# Nanobody substitutions against a Deinococcus PAS domain protein

The target was a PAS domain S-box protein from Deinococcus, possibly a single domain of it: MPDRETQLFVAMFKKSPIGMALVSPLGRFMSVNDTLCTLLGYPREKLLTLTFQDITHPDDLDADLGLLRQLLEGDIPQYEMRKRYFHADGHEIWAQLNVSMILSDDGSPSFFVSQIQALPTAPG

The starting nanobody, numbered sequentially along its chain: QVQLQESGGGLVQAGGSLRLSCAASGSDVSLSAITWYRQAPGKQREWVATMMPGGIKLYASSVEGRFTLSRDNAKNTVYLQMNSLKPEDTAVYYCNLQDDLDSYWGQGTQVTVSS

Modelled complex:
């Protein structure tokens, strides 16, 4: 990409008012914006050592994995859900999660693009 | 430096079983995502099953209940136990290891299910 276009995409990621992440196929946070770090209460360097499984409430993990299976199988092009994350201090955060998958040229998953928006109160 | 060796393929009659092995060197299977794919002639490669770090297992709907993933950390090997095989399971099965953004493939092992 041209340097200008790359700079614009980086700015969009960094300035986004919702949390954004690139997540590896093994579930590890590869890249996170400041909004996500603030939402979850982790320094960037610590968040990049975690997986989404580490910080997903256990009661919500099976639903997330169920949607992930459908995404991997090709049944859906993306998924969304509301789930609880654990903040670094241990309290629960309700968030809207949106996930899409980017494939490598060989057809395996390259990474997941996650958008994570805090909800002001528990849904429902 | 990461190398994968699949084995365990072969010819089996419908209703039979096979166990595929994916032995890894140069990376720890317990810290990686290990995925089985399959590809029949003239078809697109199909996701079959994934073993996540920490032991979470995901299966395609076409194989769930018939195929089972397991891992032997001492041998650095992931297995795919395939039961109740059908002719539709005939394919070359590929093991894939993903370590963050790096992806590694084995050469594949042929599974042929005769009716």
């Amino acid at each position: 990409m041209p340097d200008r276009e790359t700079q614009l995409f980086v700015a969009m990621f960094k300035k986004s008012p919702i949390g954004m992440a690139l997540v590896s196929p093994l579930g590890r946070f590869m890249s996170v914006n400041d909004t996500l770090c603030t939402l979850l209460g982790y320094p960037r360097e610590k968040l990049l050592t975690l997986t989404f499984q580490d910080i997903t409430h256990p009661d919500d993990l099976d639903a997330d994995l169920g949607l992930l299976r459908q995404l991997l199988e090709g049944d859906i092009p993306q998924y969304e859900m509301r789930k609880r994350y654990f903040h670094a201090d241990g309290h629960e955060i309700w968030a809207q999660l949106n996930v899409s998958m980017i494939l490598s040229d060989d057809g395996s998953p390259s990474f997941f693009v996650s958008q994570i928006q805090a909800l002001p109160t528990a849904p429902g | 430096q990461v190398q994968l060796q699949e084995s365990g393929g072969g010819l089996v009659q419908a209703g039979g079983s096979l166990r595929l092995s994916c032995a890894a060197s140069g990376s720890d299977v317990s810290l990686s995502a290990i995925t089985w794919y399959r590809q029949a002639p003239g078809k697109q490669r199909e996701w079959v099953a994934t073993m996540m770090p920490g032991g979470i297992k995901l299966y395609a709907s076409s194989v769930e209940g018939r195929f089972t993933l397991s891992r032997d950390n001492a041998k650095n090997t992931v297995y795919l136990q395939m039961n109740s095989l059908k002719p539709e399971d005939t394919a070359v099965y590929y093991c894939n290891l993903q370590d963050d953004l790096d992806s590694y493939w084995g050469q594949g092992t042929q599974v042929t299910v005769s009716s």

Every structure and outcome here is a computed prediction, with no laboratory measurement behind it.

1. The first candidate put leucine in place of Pro53 and alanine in place of Gly54 in the nanobody's CDR2, and predicted affinity rose. Proline had rested against target Leu26. Leucine kept that contact, reached target Thr51 and added a backbone hydrogen bond to Leu26, while position 54 still had no lasting partner. The closer fit may have helped, and the pair became the incumbent, the best design so far.

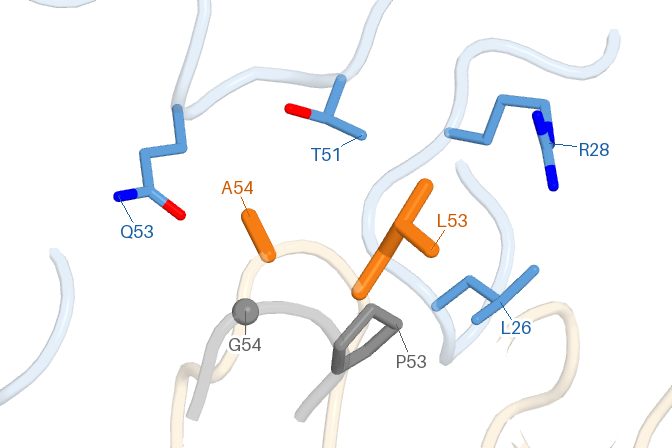
Leu53 and Ala54 near target Leu26, Arg28, Thr51 and Gln53, with old side chains gray, new ones orange and target residues blue. Only one of the repeated predictions is pictured each time, with dashes for its possible hydrogen bonds; the text goes by what most predictions agree on, which may be fewer bonds.

2. With phenylalanine in place of Thr50, methionine in place of Ile56 and glycine in place of Leu58, computed binding went down sharply. No reliable binding mode emerged. Ile56 had lain against target Gln53 and Leu65, and Leu58 against target Leu65 and Leu68, so glycine probably uncovered a hydrophobic patch. The incumbent stayed.

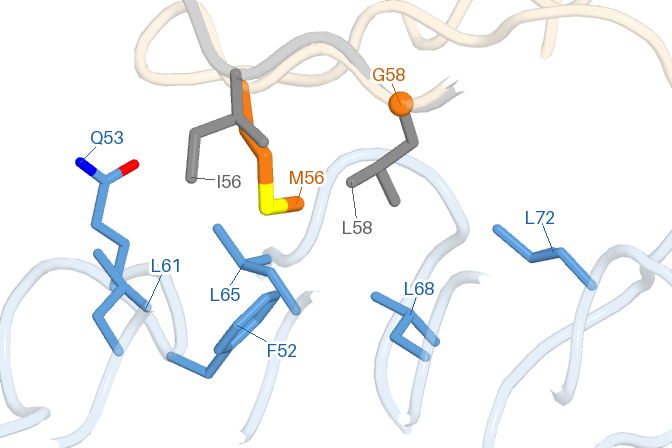
Met56 and Gly58 overlaid on the incumbent's pose, near target Gln53, Leu65 and Leu68.

3. Valine in place of Ala33 in CDR1, with leucine in place of Gln98 and phenylalanine in place of Leu101 in CDR3, was strongly disfavored by the calculation and dropped. The model could not place this nanobody with confidence. Ala33 had fitted against target Pro25 and Leu26, and Leu101 against Met30 and Phe111. Gln98 had hydrogen-bonded to the backbone of target Ser110, which a leucine side chain cannot do.

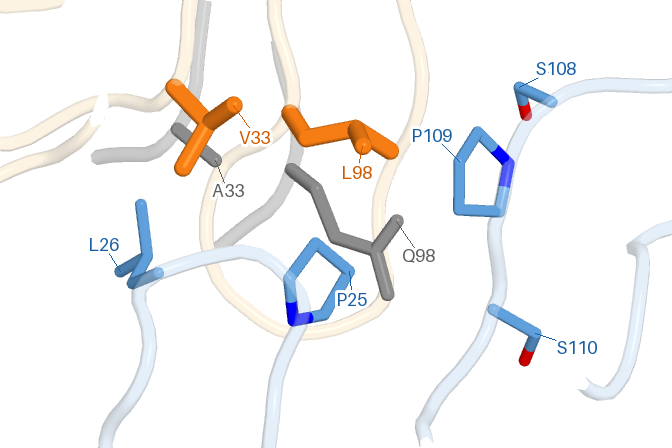
Leu98 and Val33 near target Pro25, Leu26, Pro109 and Ser110.

4. Tyrosine in place of Leu53, histidine in place of Ala54 and glutamine in place of Ile56 underperformed in silico. His54 gained hydrogen bonds to target Thr51 and Asp54. However, Tyr53 lacked the backbone bond to target Leu26, Gln56 lost touch with target Gln53, and the nanobody's Gln98 let go of Ser110. The losses apparently outweighed the gains, and nothing was kept.

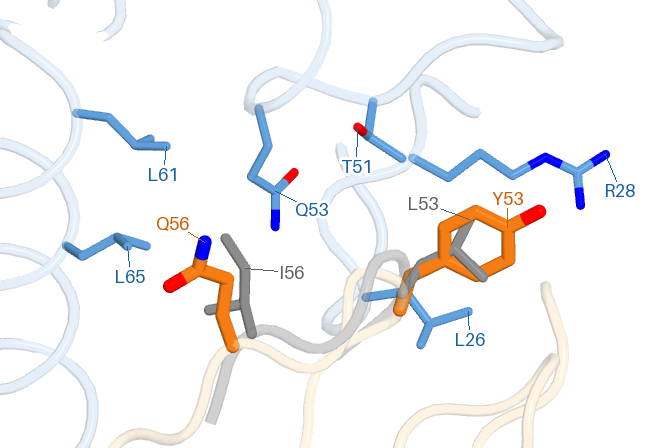
Tyr53 and Gln56 near target Leu26, Thr51, Gln53 and Leu65.

5. Predicted affinity fell steeply with serine in place of Ala54, alanine in place of Leu58 and phenylalanine in place of Tyr59. No dependable pose was found, and the incumbent stood. Ala54 and Tyr59 had made little or no contact, so suspicion fell on shortening Leu58, which had covered target Leu65 and Leu68.

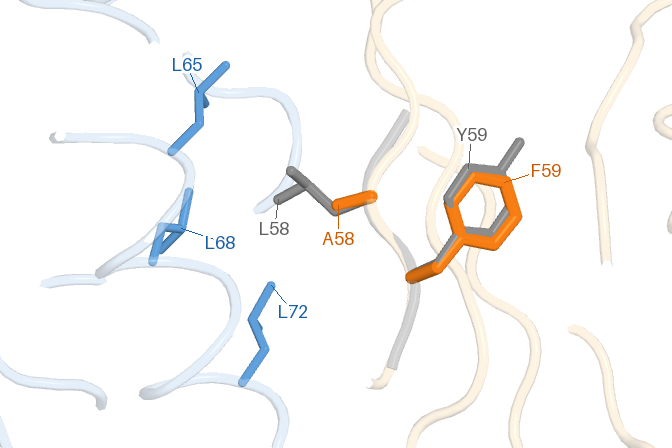
Ala58 and Phe59 overlaid on the incumbent's pose, near target Leu65, Leu68 and Leu72.

6. A lone substitution in CDR3, threonine in place of Asp99, was favored by the calculation and carried forward. Aspartate had no steady partner, and threonine only grazed target Pro25 and Leu26. Its neighbors changed more: Asp100 gained a hydrogen bond to target Ser24, and Gln98 traded its bond to Ser110 for one to Ser108. Threonine may have acted indirectly, by settling the loop.

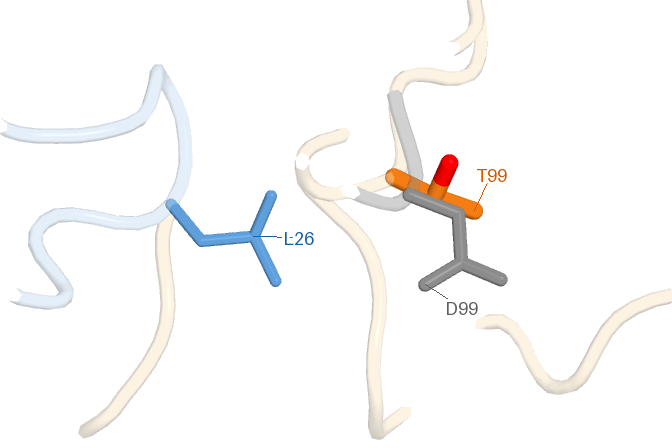
Thr99 beside target Leu26.

7. Leucine in place of Met52, proline in place of Leu53 and tyrosine in place of Leu101 outperformed the incumbent in silico and replaced it. Tyr101 lay against target Met30, which leucine had by then only brushed, and a broad ring suits that flexible, nonpolar side chain. Yet Leu52 touched less than methionine had, and the restored Pro53 gave up the Thr51 contact and the backbone bond to target Leu26. The contacts did not fully explain the gain.

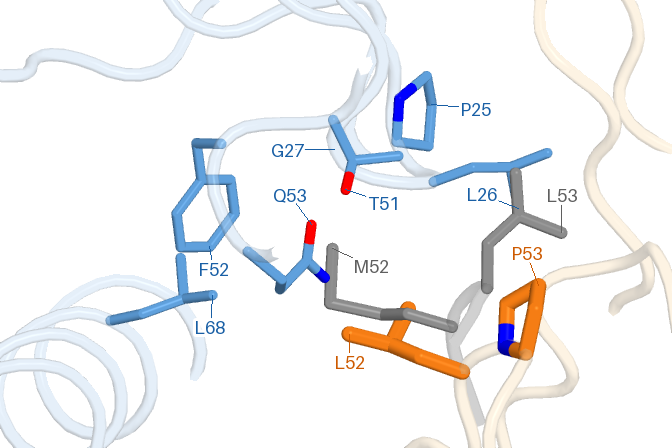
Leu52 and Pro53 near target Pro25, Leu26, Thr51, Gln53 and Leu68.

8. Valine in place of Thr99 sent computed binding far down. The two are nearly the same shape, and valine still skimmed target Leu26. Some packing appeared elsewhere, but the hydrogen bonds from Asp100 to target Ser24 and from Gln98 to target Ser108 disappeared. Since aspartate had not supported them either, the loop seemed to need threonine's uncharged hydroxyl. Thr99 stayed.

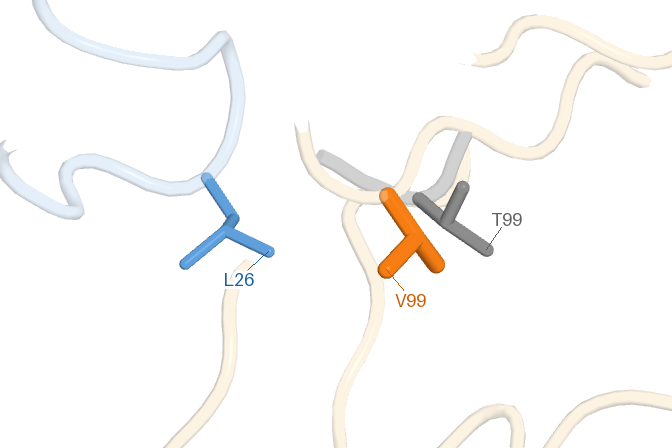
Val99 beside target Leu26.

9. Serine in place of Leu52, leucine in place of Ile56 and alanine in place of Asp100 underperformed badly in silico. The candidate had no trustworthy pose and was set aside. Alanine could supply neither Asp100's salt bridge to target Arg28 nor its hydrogen bond to Ser24. That was a likely cost, though the CDR2 substitutions may have contributed.

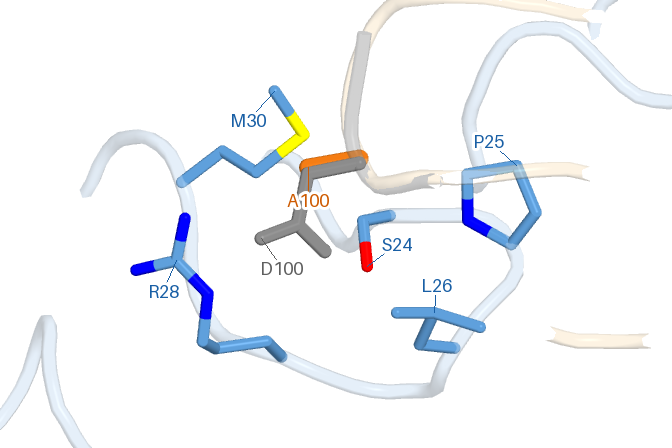
Ala100 overlaid on the incumbent's pose, near target Ser24, Arg28 and Met30.

10. Predicted affinity fell with valine in place of Ala33, threonine in place of Ile56 and leucine in place of Gln98. Val33 pressed closer to target Pro25 and Leu26, while Thr56 kept Leu65 but lost Gln53. Leu98 sat against target Pro25 and Pro109 without glutamine's hydrogen bonds to Ser108 and the Pro109 backbone. Nonpolar contact seemed a poor trade for those bonds, and the incumbent remained.

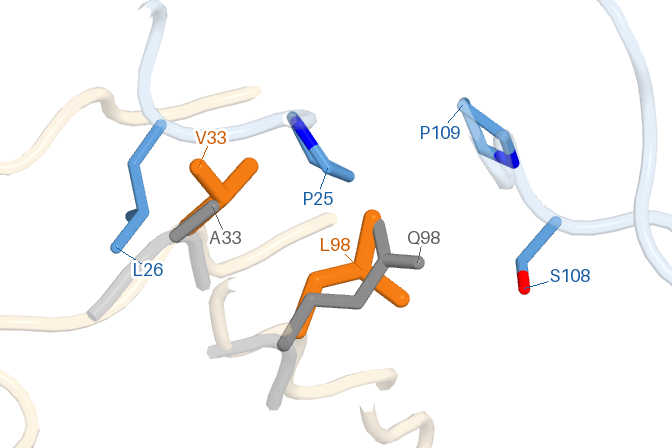
Leu98 and Val33 near target Pro25, Leu26, Ser108 and Pro109.

11. The calculation heavily disfavored leucine in place of Tyr101 together with aspartate in place of Ser103, and neither was kept. Leucine still reached target Met30. Ser103 had hydrogen-bonded to target Asp106 and Ser108, whereas aspartate held only Ser108 and brought a negative charge next to Asp106. Gln98 also lost its bond to Ser108. Charge repulsion was the likeliest cause.

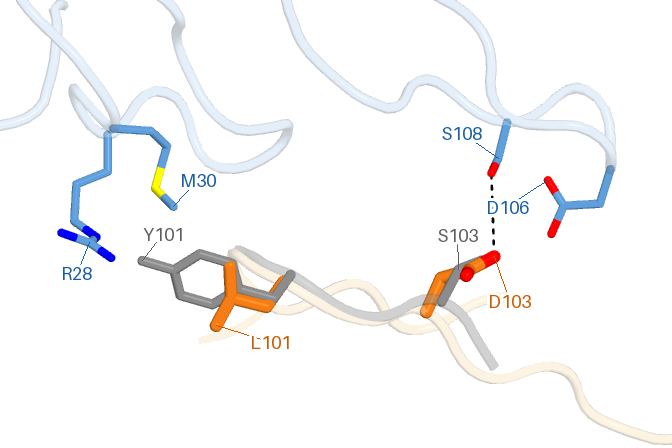
Asp103 and Leu101 near target Arg28, Met30, Asp106 and Ser108.

12. With glutamate in place of Ser32, isoleucine in place of Leu58 and phenylalanine in place of Tyr59, computed binding went down a long way. Positions 32 and 59 remained on the fringe of the interface. Ile58 kept target Leu68 but exchanged Leu65 for Arg69. Such modest shifts did not account for so large a drop. The incumbent held.

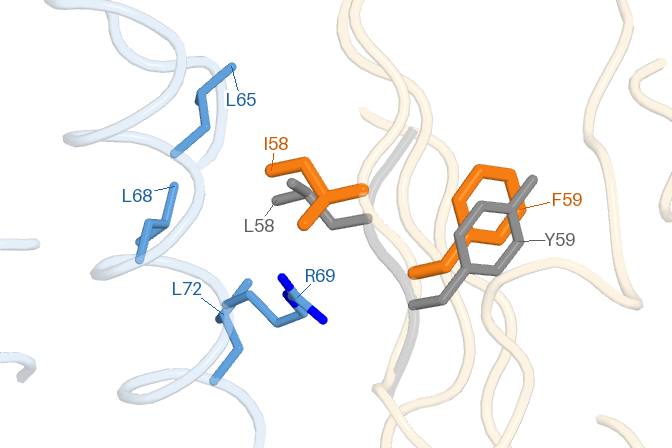
Ile58 and Phe59 near target Leu65, Leu68, Arg69 and Leu72.

13. Computed binding went up with lysine in place of Ala54, threonine in place of Ile56 and phenylalanine in place of Tyr101. Where alanine had been idle, Lys54 lay along target Thr51 and formed a salt bridge with target Asp54. Thr56 kept Leu65 and hydrogen-bonded to target Gln53, and Phe101 held Met30 without a hydroxyl. The new polar pairings plausibly drove the gain. All three were carried forward, although Thr56 and Phe101 had each appeared in a losing combination.

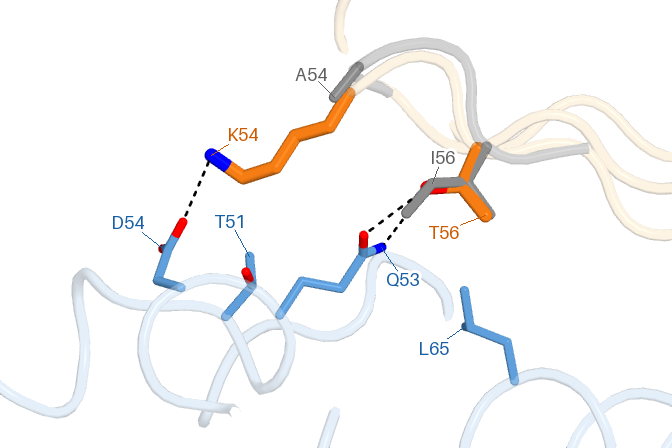
Thr56 and Lys54 near target Thr51, Gln53, Asp54 and Leu65.

14. Glutamine in place of Ser103 was disfavored by the calculation. It kept serine's hydrogen bonds to target Asp106 and Ser108 and added one to Ser104, but the nanobody's Gln98 lost its bond to Ser108. As with aspartate, a larger side chain here may have disturbed that pairing. Serine was retained.

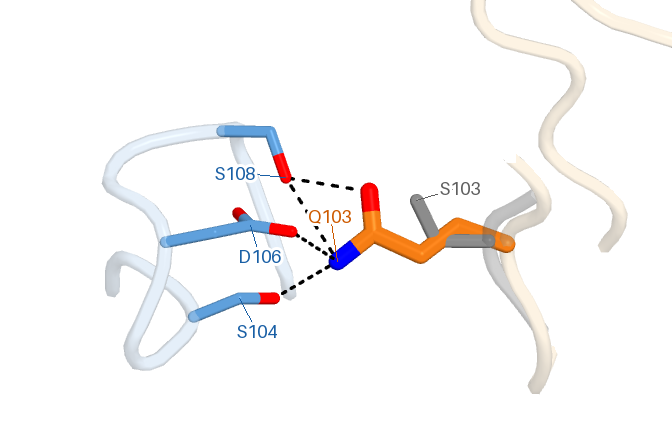
Gln103 near target Ser104, Asp106 and Ser108.

15. Lysine in place of Leu52 and tyrosine in place of Asn96 lowered predicted affinity greatly, and both were discarded. The model gave no convincing complex. Leu52 had lightly touched target Pro25, Leu26 and Gln53, and Asn96 had just reached Ser108. A charge in mostly nonpolar surroundings, or a ring with too little room, could have been responsible.

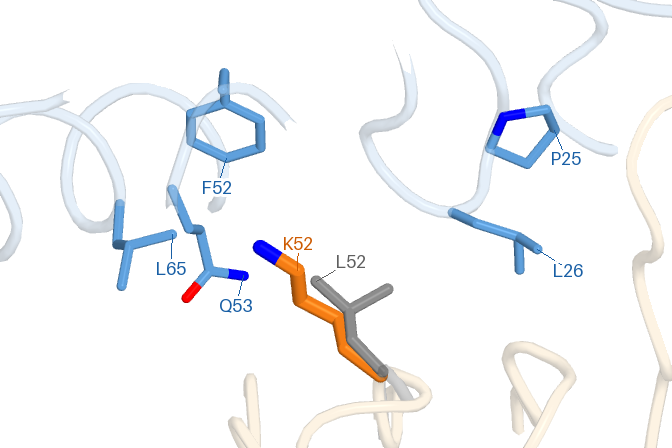
Lys52 overlaid on the incumbent's pose, near target Pro25, Leu26, Phe52 and Gln53.

16. Lysine in place of Leu58, glycine in place of Tyr59 and glutamate in place of Ser103 fell far short of the incumbent in silico, leaving it unchanged. The pose was too uncertain to read. Lysine presumably suited target Leu68 poorly, glutamate risked repelling target Asp106, and glycine may have loosened the nanobody's strand.

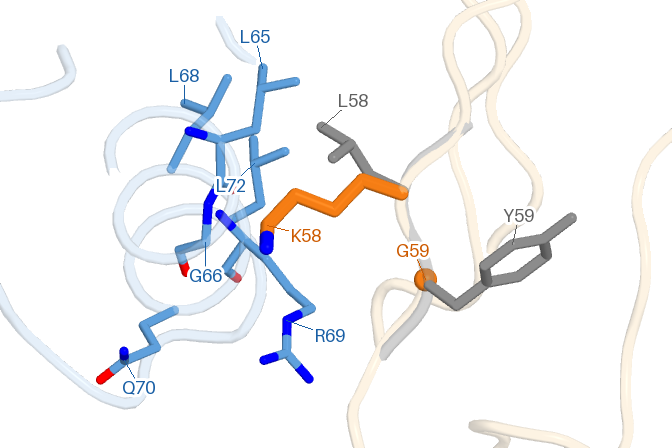
Lys58 and Gly59 overlaid on the incumbent's pose, near target Leu65, Leu68, Arg69 and Leu72.

17. Proline in place of Ser32, leucine in place of Ala33 and serine in place of Asp100 were strongly disfavored by the calculation and rejected. The nanobody shifted on the target. Leu33 met target Leu26, but Ser100 lacked aspartate's links to Ser24 and Arg28, and Pro53 and Lys54 came away from Leu26 and Thr51. A new salt bridge from framework Arg45 to target Asp106 apparently could not compensate.

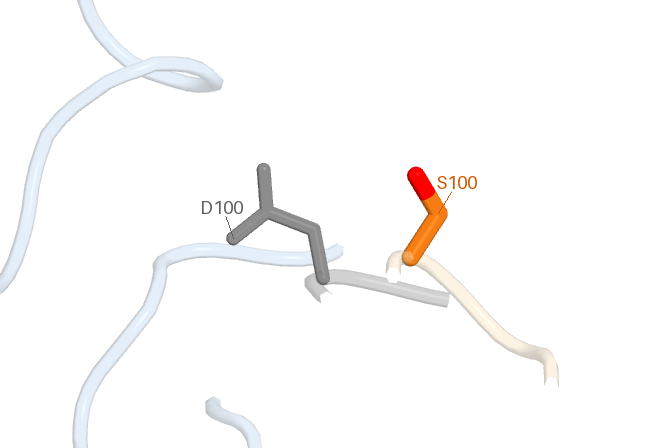
Ser100, with the earlier nanobody overlaid on the new pose and no target residue close enough to draw.

The best design overall was candidate 13, which had a confidently modelled interface and far higher predicted affinity than the start. It differed by Leu52, Lys54, Thr56, Thr99 and Phe101: QVQLQESGGGLVQAGGSLRLSCAASGSDVSLSAITWYRQAPGKQREWVATMLPKGTKLYASSVEGRFTLSRDNAKNTVYLQMNSLKPEDTAVYYCNLQTDFDSYWGQGTQVTVSS

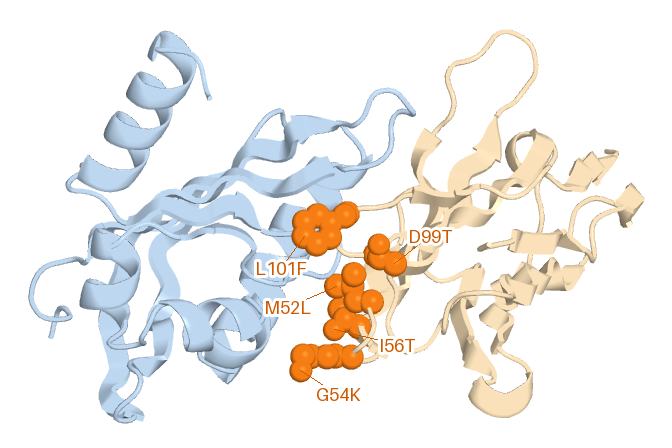
The final complex, with the target pale blue, the nanobody pale orange and side chains that differ from the start as orange spheres.

In CDR3, the predictions favored an acidic Asp100 facing target Arg28 and Ser24, a hydrogen-bonding Gln98 for Ser108 and the Pro109 backbone, and an aromatic ring at 101 over Met30. Single substitutions gave the firmest evidence: threonine at 99 beat aspartate and valine, and the small Ser103 beat glutamine.

In CDR2, they favored nonpolar residues at 52 and 53 near target Leu26, a positive Lys54 opposite target Asp54, a small polar Thr56 between Gln53 and Leu65, and Leu58 on Leu68. The framework, which was never varied at these positions, completed the modelled interface. Trp47 lay on target Arg69, Leu72 and Glu73, Ala60 and Ser61 met Glu73, Glu64 paired with Arg69, and Arg45 and Trp105 hydrogen-bonded to Asp106.

The calculations argued against replacing Leu58, removing the charge at 100, making 98 nonpolar, enlarging Ala33 or putting an acid at 103 beside target Asp106. Each of those was tested only alongside other substitutions, so the individual blame remained an inference.